# Designing a minibinder against a BetI-type repressor domain

The target is a BetI-type transcriptional repressor C-terminal domain-containing protein from Auritidibacter.

Target sequence: MHHCSQLAAQSQARSLAITDPVQALRSLTRTQLPTTERTRLEWATWVQFWSAAPAFPDAKEVNATAYQRWLDTVTTLIQTGQDQHVLVDTPVDALRDVFAALIDGLGIRVITGGLDADRAVTLADQLILGHMVSETYHHHHTTTGYSSL

Starting binder: MSALEELEEELEEINSMLLEFLYELIKKLLKRADEEIRRKADELVKRAVELAKRGDEESLMELIRNLRDAVFSIGRAIEEKERQ

Computed backbone of the complex, before any changes:
């Protein structure tokens, strides 16, 4: 059973990043965001335990470990893209923190009914394609260079 | 093999970060639980094993709900005894 696993999605993104770090980031956002009934349930469950963490110390520790694993995946993808010169030179931890904060905020807005899931995916793509990719990436992946100049 | 160990094996095949989170949390809670709480939890874990073995989308969603509810039920039982 492979269709519901965030760990499988992270492993797939790491493999894709070898050849295309930008698409790896985009793929990760699509699998992370609550776009299906199951992923909406997963997000609601995570949020429930985030709110319980002050009163439930065991949940705080386990949650921090799980979240750190996701952050490490994002860090790896960004570093890989920077090593390939397809992402901007901004320090990796700064890009990771902005990316993670955006995904967390988008997911919460979707599950609370304040944002459509397709819109959330578009906004995540706008961060990646509009602010995280390098000029080198734009040069190689657009035939309309007049728009970037 | 205990129900908890059987659940661990099933969850390794599912490879879900949320289910691993819930499982690890149940493990930590049961280490703090007395034998009465552990026995009550065993029925919840056996149900989770049944759901994990089915593996279809509806069973996986029910598994998420089952483990979530187990965490809160076990946690409340521990908290109640610690207040004595």
């Amino acid at each position: 059973m492979h269709h519901c696993s965030q760990l499988a999605a992270q492993s797939q993104a790491r493999s894709l990043a070898i050849t295309d770090p930008v698409q790896a980031l985009r793929s990760l956002t699509r699998t992370q965001l609550p776009t299906t009934e199951r992923t909406r349930l997963e997000w609601a469950t995570w949020v429930q335990f985030w709110s319980a963490a002050p009163a439930f110390p065991d949940a705080k520790e386990v949650n921090a470990t799980a979240y750190q694993r996701w952050l490490d995946t994002v860090t790896t993808l960004i570093q890989t893209g920077q090593d390939q010169h397809v992402l901007v030179d901004t320090p990796v931890d700064a890009l990771r923190d902005v990316f993670a904060a955006l995904i967390d905020g988008l997911g919460i807005r979707v599950i609370t009914g304040g944002l459509d899931a397709d819109r959330a995916v578009t906004l995540a793509d706008q961060l990646i394609l509009g602010h995280m990719v390098s000029e080198t990436y734009h040069h190689h992946h657009t035939t309309t260079g007049y728009s970037s100049l | 093999m205990s129900a908890l160990e059987e659940l661990e094996e099933e969850l390794e095949e599912i490879n879900s970060m949320l289910l691993e989170f819930l499982y690890e949390l149940i493990k930590k809670l049961l280490k703090r639980a007395d034998e009465e709480i552990r026995r009550k939890a065993d029925e919840l874990v056996k149900r989770a094993v049944e759901l994990a073995k089915r593996g279809d989308e509806e069973s996986l969603m029910e598994l998420i709900r089952n483990l979530r509810d187990a965490v809160f039920s076990i946690g409340r039982a521990i908290e109640e005894k610690e207040r004595q």

Every structure and outcome here is a computer prediction, with nothing measured in a lab.

## 1. What happens with F21S and L22Y?

Each step alters the template, the best design so far. Binder F21 nestles among target W46, F49, V62 and N63, and L22 touches F49. The variant scores far below the template. S21 keeps only W46, while Y22 touches F49 and hydrogen-bonds to the T45 backbone. Losing the phenyl ring plausibly leaves a gap, though either substitution could be responsible.

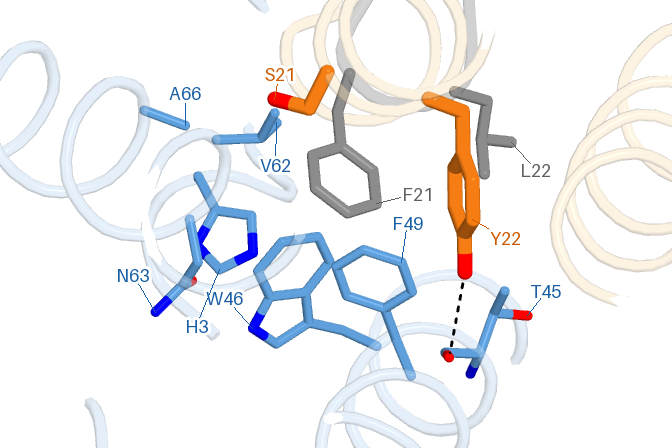
F21S and L22Y near target W46, F49 and T45, with old side chains gray, new ones orange and target residues blue. Here and below, any dashes link polar atoms that lie close in one sampled model; the text counts only contacts that most of the models share.

## 2. How do G55R and L60A fare?

Binder G55 grazes target M1 and H3, and L60 rests against C4. The pair is computed to be neutral and is not kept. R55 finds no lasting partner and A60 only brushes target R38, suggesting that this edge contributes little.

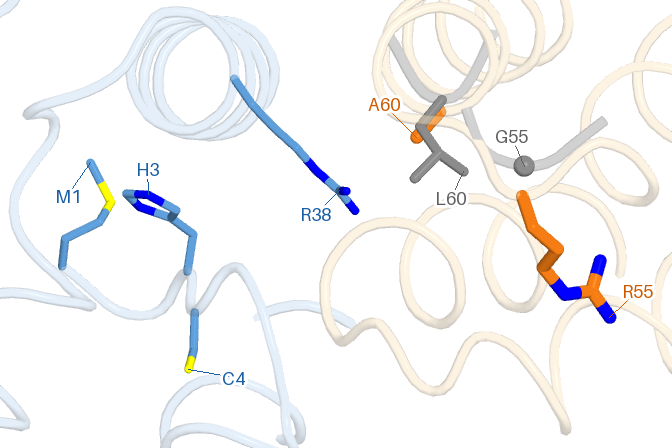
G55R and L60A beside target M1, H3, C4 and R38.

## 3. What follows from E20Y and R68V?

Binder E20 forms a salt bridge with target R69, and R68 lies against T45 and F49. The variant is a poorer predicted binder. Y20 hydrogen-bonds to R69 but offers no negative charge, and V68 reaches only F49. Either loss could matter.

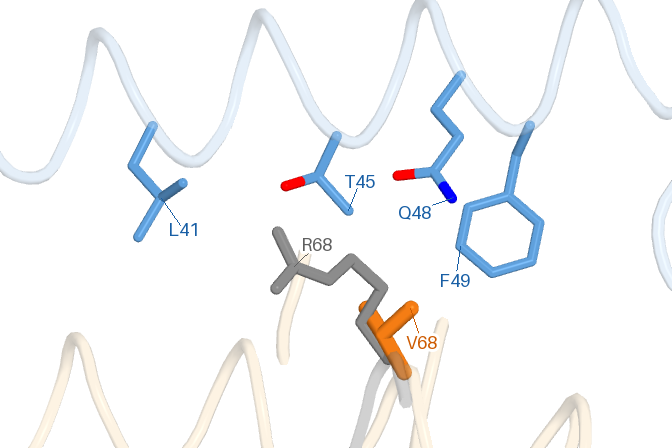
R68V near target T45 and F49.

## 4. What does I64N do?

Binder I64 sits against target L41 and T45. The variant scores level with the template, which stays. N64 hydrogen-bonds to T45 and the L41 backbone, perhaps making up for lost nonpolar contact and for the binder's E20 salt bridge, which also disappears.

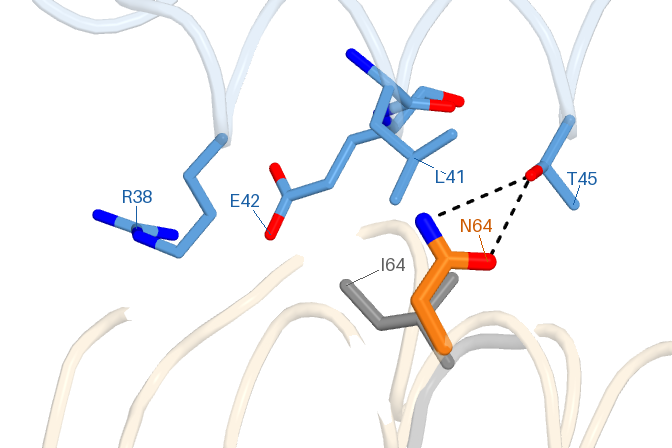
I64N beside target L41 and T45.

## 5. What about M61W with R68Y?

Binder M61 spans target E37, R38 and L41, while R68 meets T45 and F49. The pair is computed to be strongly unfavorable. W61 retains only L41, Y68 trades T45 for Q48, and binder E57 loses its salt bridge to target R38. Rigid rings may fit this surface less well than flexible chains, but neither is tested alone.

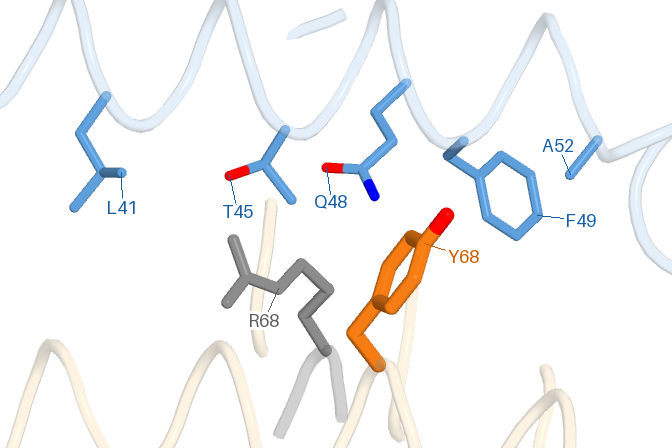
R68Y near target T45, Q48 and F49.

## 6. How does L60V compare?

Binder L60 touches target C4. With valine, predicted binding is essentially unchanged, and the template stands. V60 contacts target R38 instead. As in step 2, the C4 contact appears dispensable.

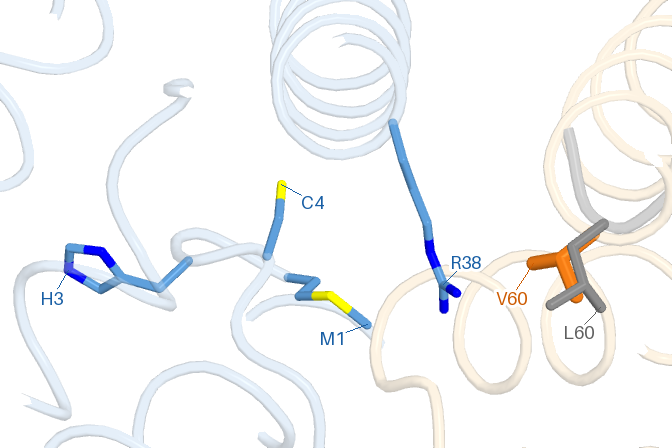
L60V near target C4 and R38.

## 7. What is the effect of F21P?

Binder F21 contacts target W46, F49, V62 and N63. The proline variant is expected to be a weaker binder. P21 reaches only W46, as serine did. The missing ring is a likely cause, and proline, lacking a backbone NH, may also strain the helix.

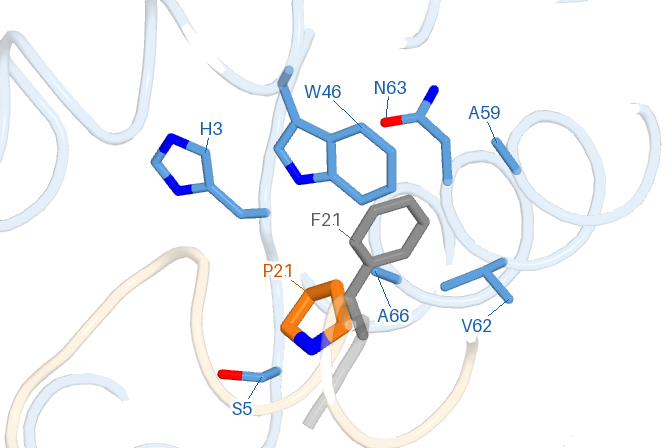
F21P near target W46, V62 and N63.

## 8. Where do E20D and I64Y lead?

Binder E20 pairs with target R69, and I64 touches L41 and T45. The variant is a much poorer predicted binder. D20 keeps the charge but has no stable partner, probably because it is too short. Y64 leaves T45 and hydrogen-bonds to E42. The two effects cannot be separated.

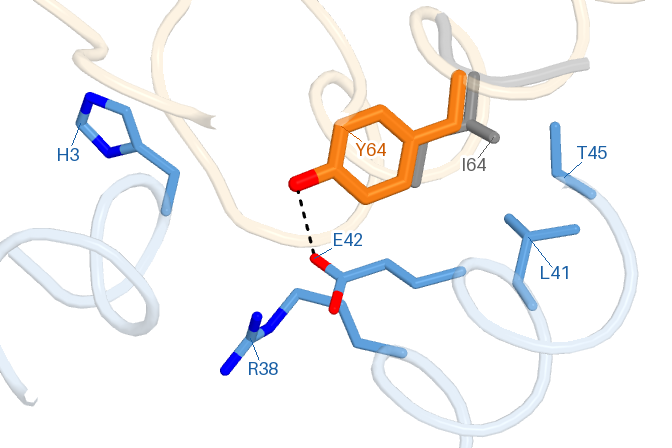
I64Y near target L41, E42 and T45.

## 9. What do I64M and R65M bring?

Binder I64 and R65 both lean on target L41, with I64 also meeting T45. The pair scores below the template. Both methionines keep L41, but M64 exchanges T45 for R38 and E42. That shift, or the charge removed from position 65, may be the cost.

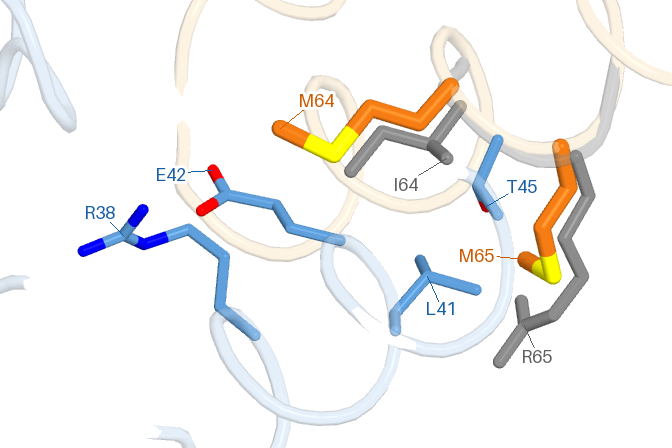
I64M and R65M near target R38, L41, E42 and T45.

## 10. What happens with L25V?

Binder L25 contacts target F49, D58 and A59. The variant is a better predicted binder and becomes the template. V25 sits against A59 and V62, and binder E24 also reaches V62. The shorter side chain may let this binder helix settle more snugly against the target.

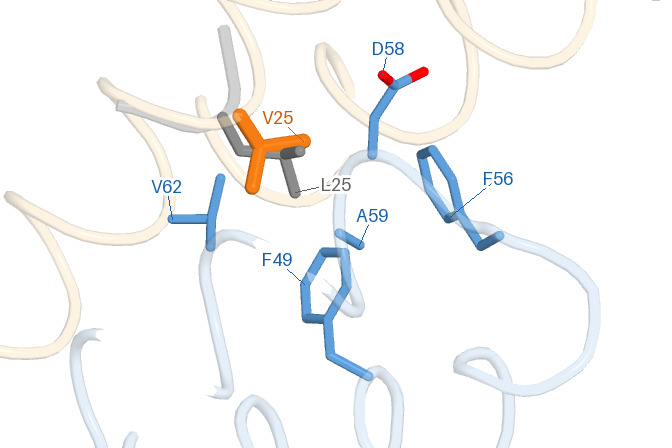
L25V among target F49, D58, A59 and V62.

## 11. How do M17T and L18M fare?

Binder M17 touches target L7 and W46, and L18 touches E42, T45 and W46. The pair is computed to be unfavorable. T17 turns to target H3 and hydrogen-bonds to the S5 backbone, while M18 keeps E42 and T45. Neither now covers W46, a plausible reason for the decline.

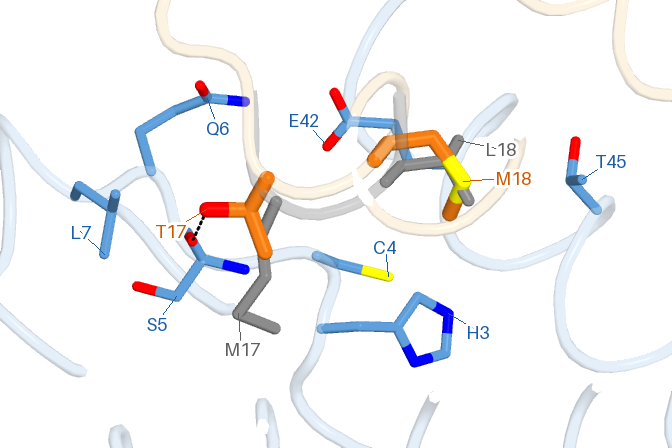
M17T and L18M near target H3, S5, L7, E42 and T45.

## 12. What does R32Y change?

Binder R32 makes a salt bridge with target D58. The variant scores about the same as the V25 template and is not adopted. Y32 lies against P57 and hydrogen-bonds to D58, apparently an even trade for the charge pair.

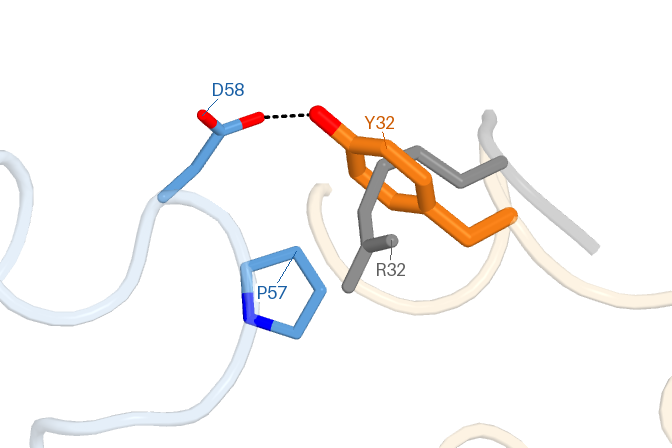
R32Y beside target P57 and D58.

## 13. What is the effect of E20R?

Binder E20 pairs with target R69. Reversing its charge gives a design expected to be a weaker binder. R20 makes no persistent contact, and two positive side chains probably repel each other. This single substitution supports a preference for glutamate here.

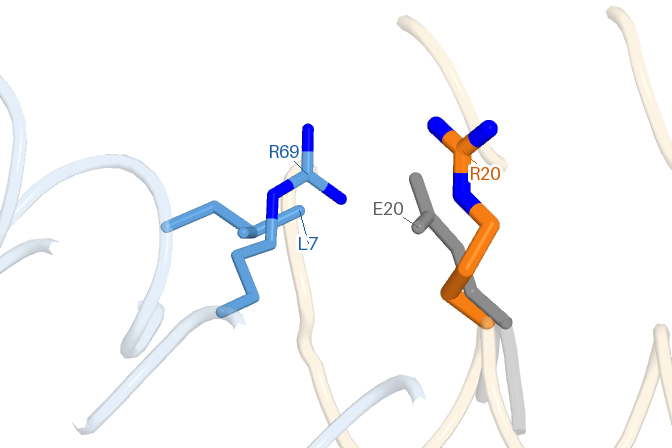
E20R near target L7 and R69.

## 14. How does I64V compare?

In this template, binder I64 touches target L41, E42 and T45. The variant scores far below it. V64 keeps L41 and T45 but loses E42, and binder L29 parts from target F56. Shorter reach may matter, but asparagine was tolerated on the earlier template, and the contacts do not fully explain so large a drop.

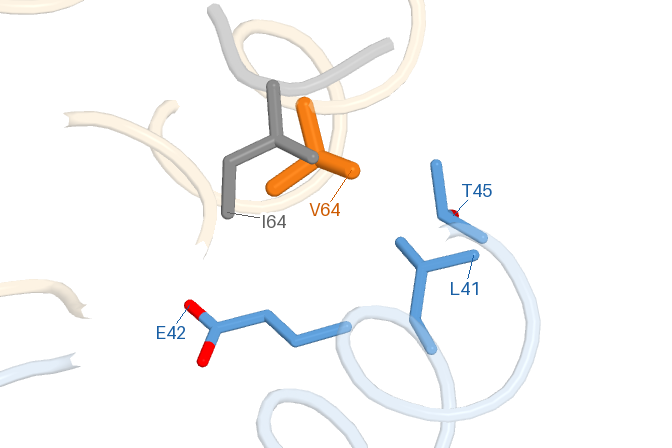
I64V beside target L41, E42 and T45.

## 15. What follows from F21L and R68D?

Binder F21 meets target W46, F49, V62 and N63, and R68 meets T45 and F49. The pair is computed to be highly unfavorable. L21 loses W46, and D68 gives up F49 while hydrogen-bonding to Q48. Each lets go of a target aromatic ring, so both may contribute.

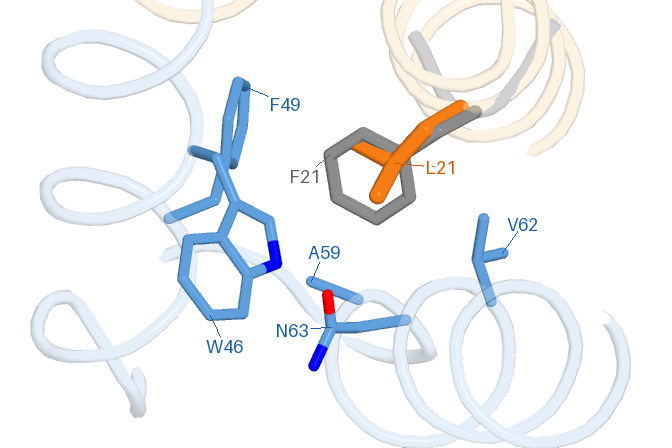
F21L near target W46, F49, V62 and N63.

## 16. What about N15D with V25L?

Binder N15, in a loop, touches target L7, and V25 touches A59 and V62. The variant is a poorer predicted binder. D15 adds hydrogen bonds to the L7 and A8 backbone, while L25 returns to F49, D58 and A59. Undoing step 10 could explain the loss, so the aspartate's own effect is unclear.

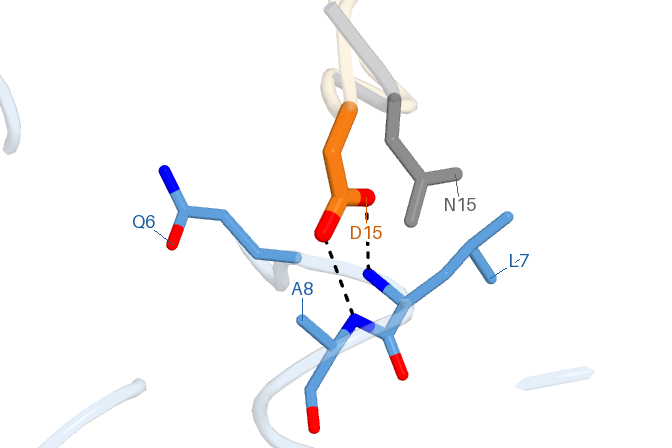
N15D beside target Q6, L7 and A8.

## 17. What do V71A and G75H do?

Binder V71 touches target F49 and F56, while G75 has no regular partner. The pair scores above the template and is kept. A71 retains F49, and H75 rests on F56 and hydrogen-bonds to the A55 backbone. Histidine may anchor this target loop while alanine makes room, but neither can be credited alone.

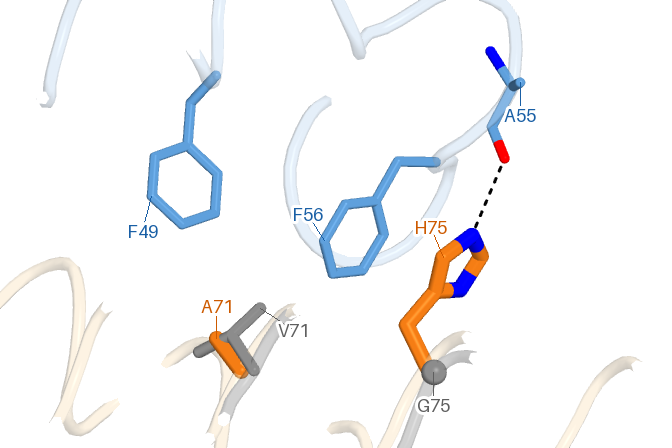
V71A and G75H near target F49, A55 and F56.

## The resulting design

The best design overall carries L25V, V71A and G75H. It is a far better predicted binder than the start, and its interface is modelled with confidence.

Final binder: MSALEELEEELEEINSMLLEFLYEVIKKLLKRADEEIRRKADELVKRAVELAKRGDEESLMELIRNLRDAAFSIHRAIEEKERQ

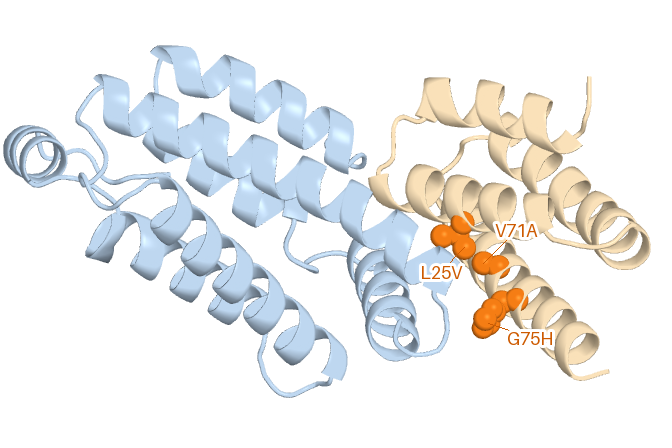
The final complex, with the target pale blue, the binder pale orange and side chains that differ from the start as orange spheres.

## What does this target want from a binder?

The predictions favor nonpolar cover for target W46 and F49, centered on phenylalanine at binder position 21 and flanked by M17, L18 and L22. They prefer valine to leucine at 25, against target A59 and V62, and favor A71 together with H75 beside the target's A55 and F56 loop.

Along target L41 and T45, they support binder I64, with asparagine tolerated, and the long, flexible M61, R65 and R68, though these three were only changed in pairs. Glutamate at 20 suits target R69. Binder positions 32, 55 and 60 appear more forgiving.

The predictions argue against proline at 21, arginine at 20 and valine at 64, and, less directly, against smaller side chains at 21 or bulky rings at 61, 64 and 68. New hydrogen bonds are no guarantee of a predicted gain, especially when existing packing is lost.